# Point mutations in a minibinder against the toxin RelE

The target was the addiction module toxin RelE from Oedothorax gibbosus, or possibly one domain of it: MIIVKTKSFEAKYNKFSSIKRFKEYVDYKLTLIENNEIINSKPFTGDHIPKGINIRITRIHEKYRLLYVVLEFVGKTVVSLIDRDHAYGNKKYMPYVKELIEQVNIEKENCQNSKRKRK

The starting design was a minibinder of 69 residues: SLNDLSEEELEALYEEAKAELDKLGKVTIGRKGENYYVLVKGEEEPERNYELSDIVEAAMFHLRKLAAQ

Computed backbone of the complex, before any changes:
């Protein structure tokens, strides 16, 4: 399973790097995803999530969450980081979800284009 | 998957993980009010966990980390 990181993932991963064990918790969850190991996650529900895109949420730290979408047939998982308050707040998740969906569509398109070009 | 486990199965994993962590003597997990905590030896503040499945996963993280040392 290949991990694809959004821009907001990269920004928050670096911004919160000094929080005790934050990087270790993120890296642990990414390792579980990469290896298809058991992960404690829930479906993430919200407005404006297209049908056929299944967003999952998992805990990183008390105040942070990892959002991710497994693209099984592409062999990729797209990941983002979000504050707990934004994940459960009044539509504060929208910018992060939109970014996640955009990256999912890019990875799907890249996979389709690669199949066409290999002929 | 932890998502597929019953509360009884999660409680069993909690007790197993707690016992293993207690043997190692470097990390403690427990209950505080309606929540759970992780306390790492030498740290002043525990880390809060809200649900049984969260504390089980945190315990697995620490057991894996300690096994690699």
């Amino acid at each position: 399973m290949i991990i694809v990181k959004t821009k907001s993932f990269e920004a928050k991963y670096n911004k919160f790097s000094s929080i005790k064990r934050f990087k270790e918790y993120v890296d642990y969850k990414l390792t579980l995803i990469e290896n298809n190991e058991i992960i404690n996650s829930k479906p993430f529900t919200g407005d404006h999530i297209p049908k056929g895109i299944n967003i999952r949420i998992t805990r990183i730290h008390e105040k942070y969450r990892l959002l991710y979408v497994v693209l099984e047939f592409v062999g990729k998982t797209v990941v983002s980081l979000i504050d707990r308050d934004h994940a459960y707040g009044n539509k504060k998740y929208m910018p992060y979800v939109k970014e996640l969906i955009e990256q999912v569509n890019i990875e799907k398109e890249n996979c389709q284009n690669s199949k066409r070009k290999r002929k | 998957s932890l998502n597929d486990l019953s509360e009884e199965e999660l409680e069993a994993l909690y007790e197993e993980a707690k016992a293993e962590l207690d043997k190692l003597g470097k990390v403690t997990i427990g209950r505080k009010g309606e929540n759970y905590y992780v306390l790492v030896k030498g740290e002043e503040e525990p880390e809060r966990n809200y649900e049984l499945s969260d504390i089980v996963e945190a315990a697995m993280f620490h057991l894996r980390k300690l096994a690699a040392q």

The site on the target combined helical residues (including E24, Y25, Y28 and K29), strand residues such as R59, and loops carrying K20, R21, E37 to K42, and E62. The binder faced it with its N-terminal loop, its third strand and neighboring loops, and its second helix.

All structures and outcomes here were computed, and none was confirmed by experiment. Each variant carried one binder mutation and was compared with the working design, the best one up to that point.

## 1. F61D

F61D was a far poorer predicted binder. In the second helix, F61 had packed against target E24, Y25 and Y28, whereas the aspartate variant could not be placed on the target with confidence. Aspartate probably failed to cover the tyrosine rings, and it would have brought a negative charge near target E24.

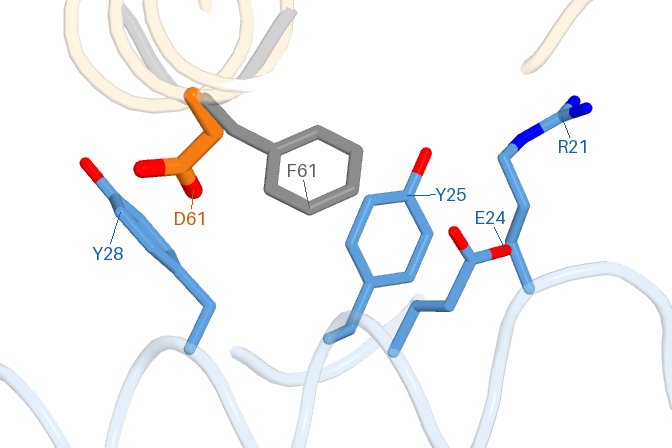
F61D overlaid on the earlier pose, with the old side chain gray, the new one orange, and target R21, E24, Y25 and Y28 blue. Here and below, any dashes link polar atoms that lie close in one sampled model; the description keeps to bonds found in a majority of the models.

## 2. N49W

Computed binding fell sharply with N49W. From the third strand, N49 had formed a hydrogen bond with target R59, and with tryptophan no reliable complex emerged. The large indole ring presumably did not fit, and it lacks the amide oxygen that can accept a hydrogen bond from arginine.

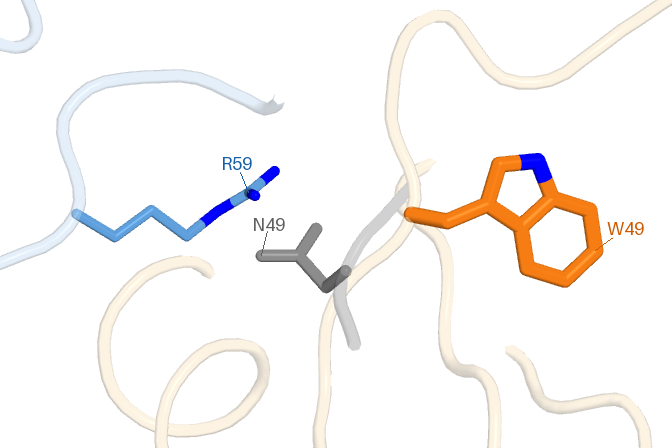
N49W overlaid on the earlier pose, beside target R59.

## 3. R48I

R48I left computed binding essentially unchanged and was not kept. R48, also on the third strand, had made a backbone hydrogen bond to target R59 and a salt bridge with target E62. Isoleucine made no lasting contact, which suggested that those interactions were dispensable in the starting design.

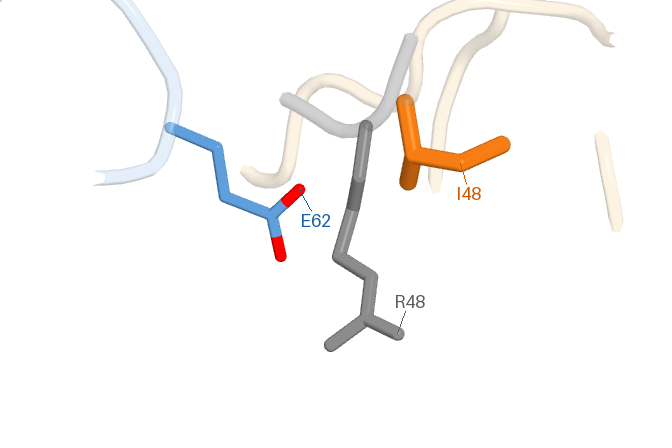
R48I with target E62.

## 4. Y50D

Y50D was a better predicted binder and became the working design. The loop tyrosine had packed against target E62 and hydrogen-bonded to it, while the aspartate had no consistent partner at this stage. Direct contacts therefore did not explain the gain, although a negative charge may have suited the nearby target arginines.

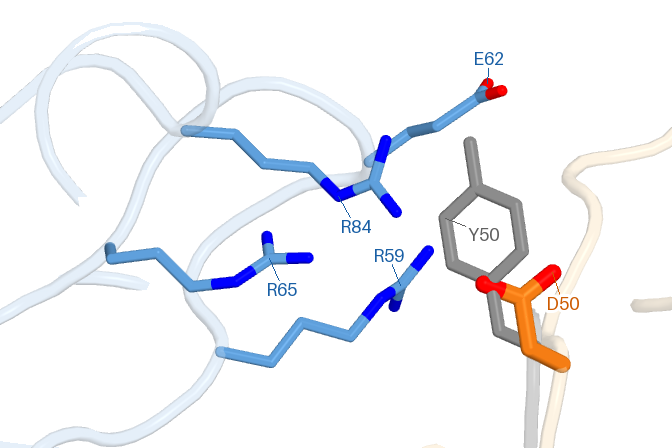
Y50D with target R59, E62, R65 and R84.

## 5. E47L

With E47L, computed binding dropped steeply. On the third strand, E47 had formed a salt bridge with target R21 and had both packed against and hydrogen-bonded to target Y25. The leucine variant had no dependable pose, suggesting that nonpolar packing could not replace the carboxylate.

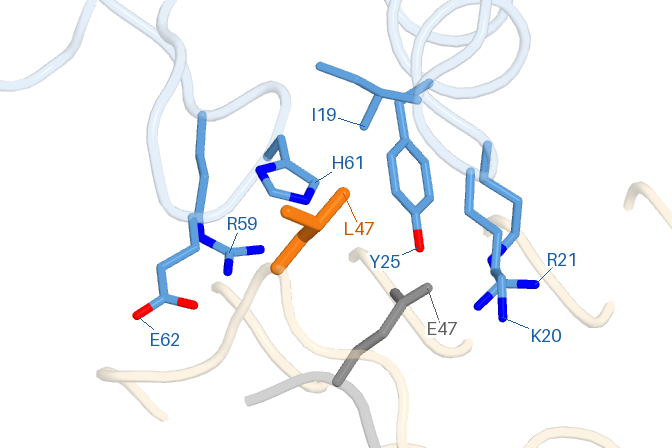
E47L overlaid on the earlier pose, among target residues including R21, Y25 and R59.

## 6. L2G

L2G made a poorer predicted binder. In the N-terminal loop, L2 had rested against target N40, but glycine kept no regular contact. Binder S1 also lost its hydrogen bonds to the backbone of target I39 and S41, and binder N3 lost its bond to N40. Leucine seemed to steady the whole terminus.

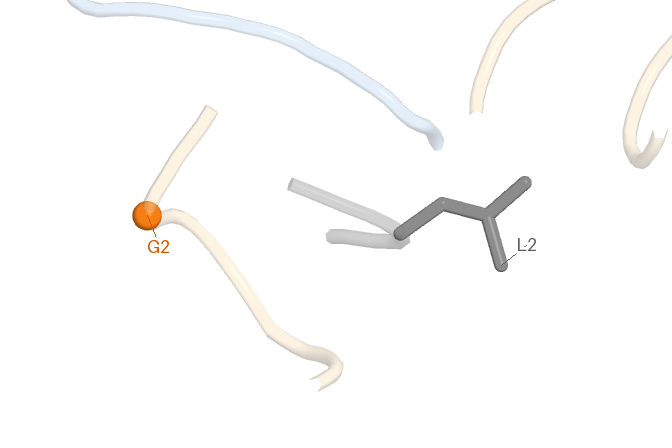
L2G with the old binder overlaid on the new pose, and no target residue close enough to draw.

## 7. A59S

Computed binding held about level with A59S, and the working design stayed as it was. Neither alanine nor serine at this position in the second helix made a persistent target contact, so the added hydroxyl apparently had little to gain or disturb.

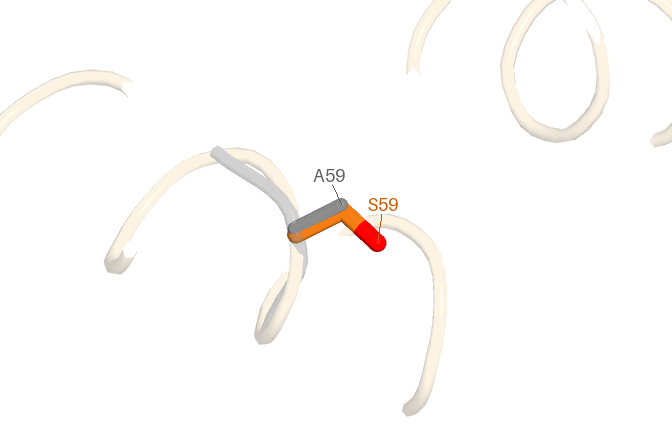
A59S, with no target residue close enough to draw.

## 8. E43R

E43R was a much poorer predicted binder. The loop glutamate had packed against target K20 and formed salt bridges with K20 and R21. After the charge reversal, the binder's placement became uncertain, probably because arginine replaced attraction to this basic patch with repulsion.

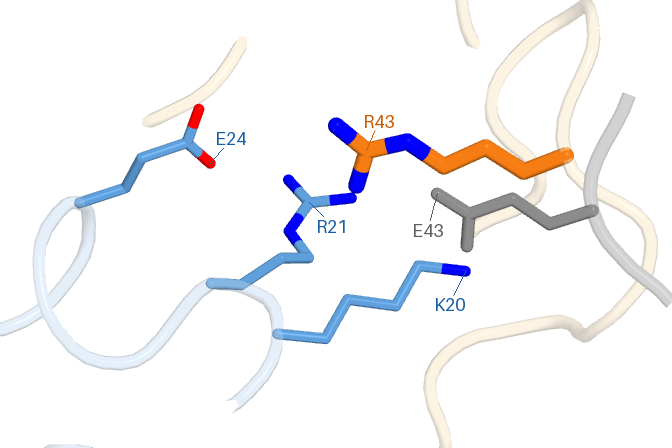
E43R with target K20, R21 and E24.

## 9. R48E

Computed binding went down with R48E. In this working design, the only steady contact of R48 was its backbone hydrogen bond to target R59, and glutamate preserved it. The contacts thus left the decline unexplained, though repulsion from target E62 was one possibility.

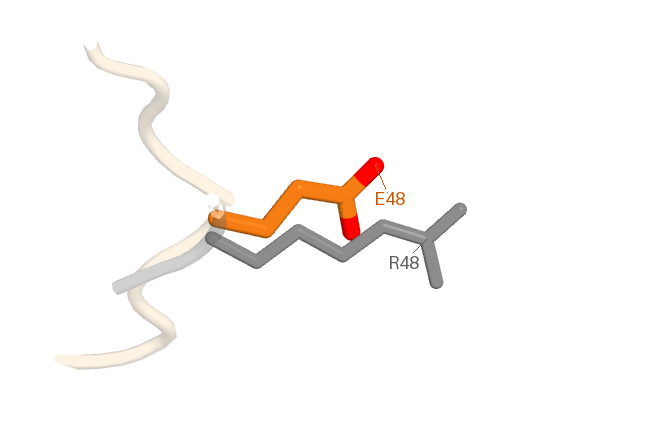
R48E, with no target residue close enough to draw.

## 10. E47A

E47A gave a far poorer predicted binder. Alanine removed the groups that had engaged target R21 and Y25, and no trustworthy pose remained. Since a small side chain failed as leucine had, the missing carboxylate was a likelier cause than crowding.

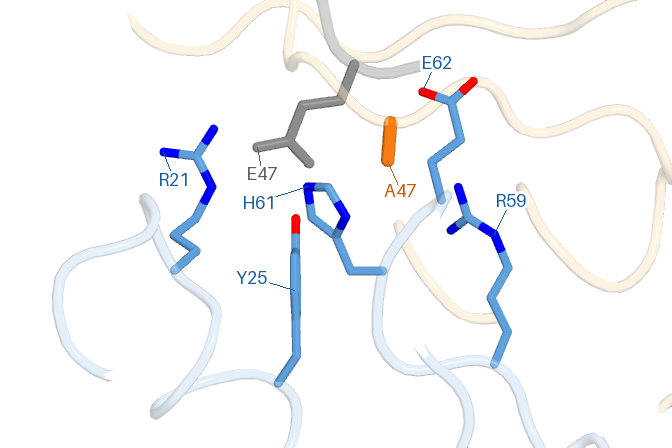
E47A overlaid on the earlier pose, among target residues including R21, Y25 and R59.

## 11. E47Q

Computed binding also plunged with E47Q, and the complex was again uncertain. Glutamine has nearly the shape of glutamate and could in principle still hydrogen-bond to target Y25, but it cannot form a salt bridge with target R21. Taken with leucine and alanine, it pointed to the negative charge as the essential feature.

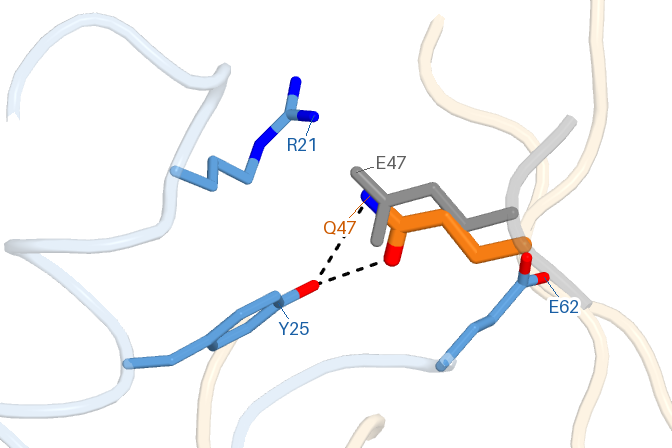
E47Q with target R21, Y25 and E62.

## 12. F61P

F61P was a markedly poorer predicted binder. It removed the ring that had lain against target E24, Y25 and Y28, and the variant found no convincing pose. Proline may also have distorted the helix, but the loss of aromatic packing was the explanation it shared with aspartate.

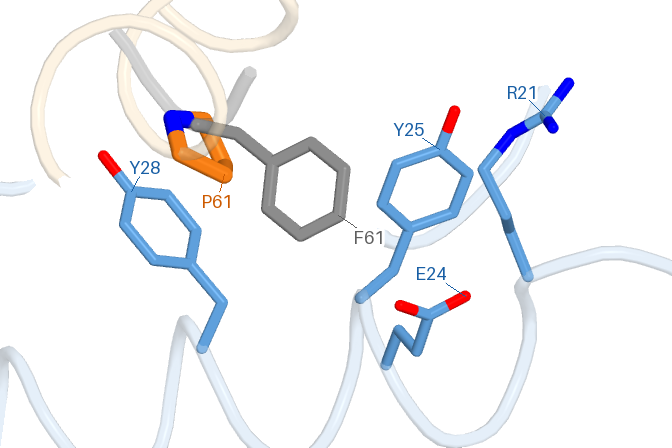
F61P overlaid on the earlier pose, near target R21, E24, Y25 and Y28.

## 13. E57Q

Computed binding rose sharply with E57Q, which joined Y50D in the working design. In the second helix, E57 had packed against target K29 and N40, with a salt bridge to K29 and a hydrogen bond to the N40 backbone. Glutamine gave up the salt bridge, kept the rest, hydrogen-bonded to target Y28 and extended its packing to Y28 and I39.

Elsewhere, binder L2 gained packing and a backbone-to-backbone hydrogen bond with target I39, and binder R48 packed against target E62, while binder N3 and S53 lost hydrogen bonds to target N40. A neutral amide, which both donates and accepts hydrogen bonds, probably tolerated this enclosed position better than a charge did.

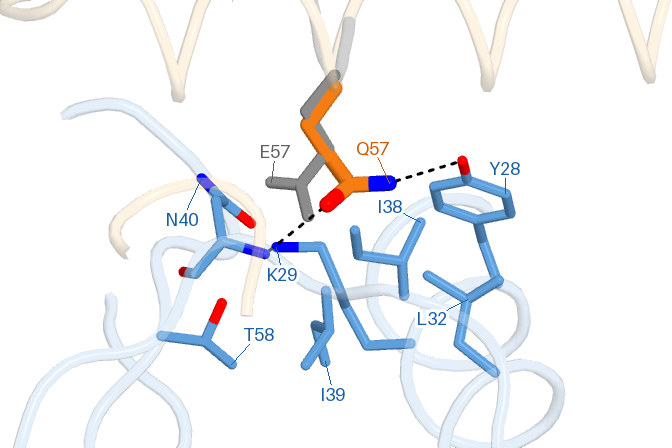
E57Q among target residues including Y28, K29, I39 and N40.

## 14. R48T

R48T was a far poorer predicted binder. By now R48 packed against target E62 and formed a salt bridge with it, besides its backbone bond to target R59, although it lay near the like charge of target R84. Threonine kept none of these contacts, and binder Q57 lost its packing on target I39. New contacts from binder D54 to target R59 and binder F61 to target R21 evidently did not compensate.

Isoleucine had shed similar contacts harmlessly in the starting design, so the cost may have depended on the intervening mutations or on threonine itself.

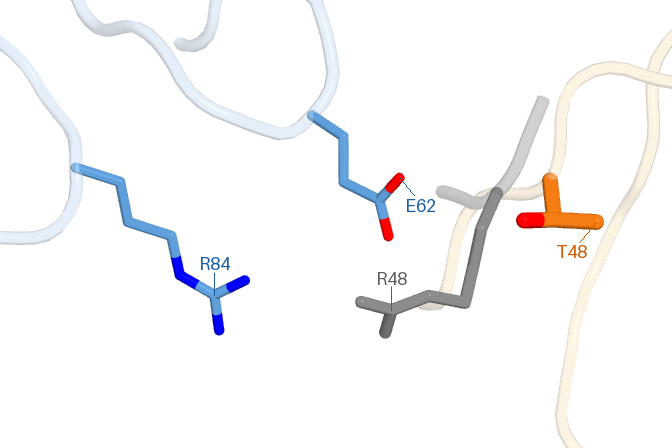
R48T with target E62 and R84.

## 15. E43L

E43L sent computed binding far down. Leucine could not reproduce the salt bridges to target K20 and R21, and the variant's pose was unreliable. Because a neutral residue failed as arginine had, this position appeared to need the attraction of an acid.

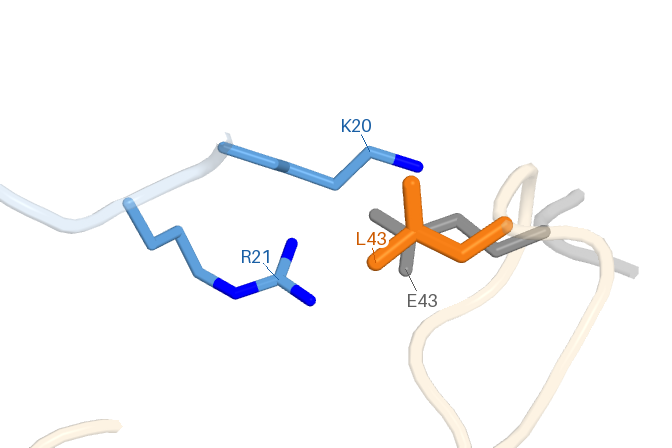
E43L overlaid on the earlier pose, beside target K20 and R21.

## 16. D54E

D54E was a poorer predicted binder. In the second helix, D54 had hydrogen-bonded to target N40 and packed against target R59. Glutamate kept these contacts and added a salt bridge to R59; binder E51 also paired with R59, and binder N3 gained hydrogen bonds to N40. However, binder L2 lost its hold on target I39, and binder R48 lost its backbone bond to R59. The longer side chain may have shifted the binder, trading close backbone contacts for less valuable ones.

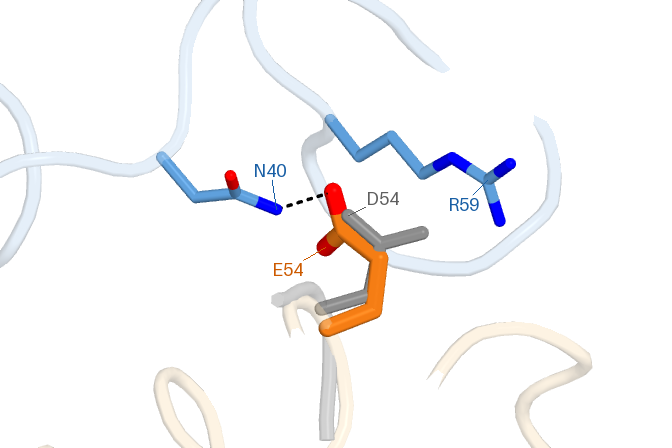
D54E with target N40 and R59.

## 17. S53M

S53M made no appreciable difference to computed binding and was not carried forward. Serine, in the second helix, had only grazed target N40, whereas methionine packed against N40 and K42. Binder F61 gained a backbone hydrogen bond to target Y28, and binder R48 no longer lay close to target R84. Nonpolar packing against the polar N40 and K42 was apparently worth little.

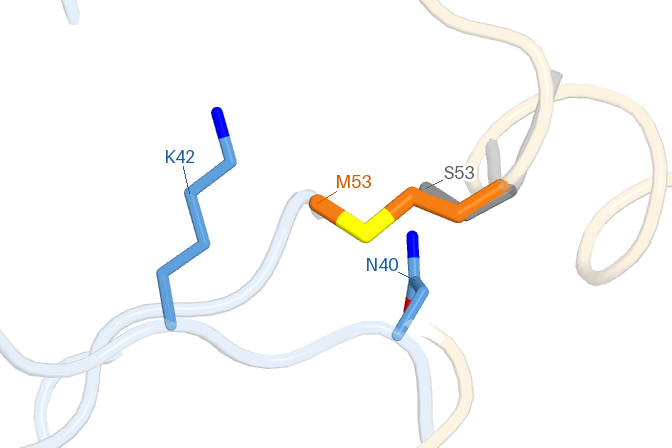
S53M with target N40 and K42.

## 18. L2P

Computed binding went down steeply with L2P. Leucine had packed against target I38, I39 and N40 and shared a backbone hydrogen bond with I39; proline merely brushed I38. Binder S1 lost its bonds to the backbone of target I39 and S41, and binder N3 came away from target K42. As with glycine, removing leucine seemed to release the terminus, and proline's rigid ring and missing backbone NH may have added to the cost.

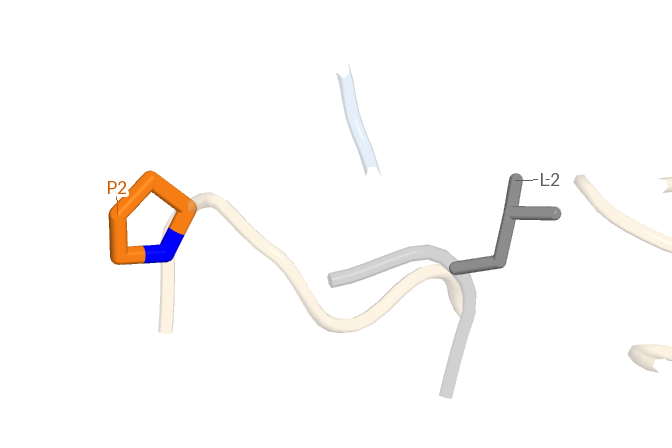
L2P with the old binder overlaid on the new pose, and no target residue close enough to draw.

## 19. N49H

N49H yielded a poorer predicted binder, although histidine retained the hydrogen bond to target R59. Binder R48 lost its packing on target E62 and its proximity to target R84, while binder H62 gained packing on target R21. Together with the larger loss for tryptophan, this suggested that position 49 had little room for a ring.

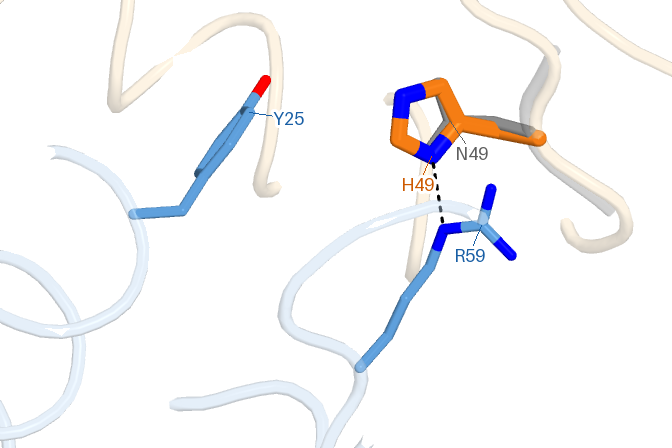
N49H with target Y25 and R59.

## The final design

The best design carried Y50D + E57Q: SLNDLSEEELEALYEEAKAELDKLGKVTIGRKGENYYVLVKGEEEPERNDELSDIVQAAMFHLRKLAAQ

It was a far better predicted binder than the starting design, and its interface was modelled with confidence. In this complex, binder D50 formed a salt bridge with target R59, a contact that had not been steady when the mutation was introduced.

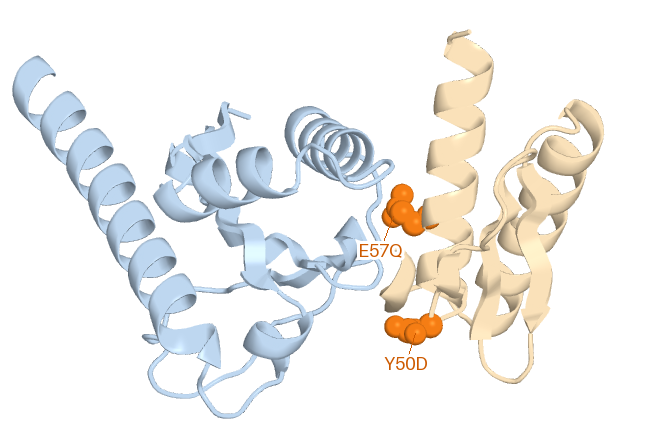
The final complex, with the target pale blue, the binder pale orange and the side chains changed from the start as orange spheres.

## What the predictions favored

The predictions favored acids at binder positions 43 and 47, facing target K20, R21 and Y25, and an aromatic ring at 61 against target Y25 and Y28. Glutamine was preferred to glutamate at 57, between target Y28 and the I39–N40 loop, and leucine at 2 appeared to hold the terminus against that same loop.

Around target R59, they favored compact polar side chains: asparagine at binder position 49 and aspartate at 50 and 54. Arginine was the safest choice at 48, near target E62, while positions 53 and 59 tolerated the substitutions tried.

The changes to avoid were neutralizing or reversing the charge at 43 or 47, removing the ring at 61, adding bulk at 49 or 54, placing glutamate or threonine at 48, and putting glycine or proline at 2.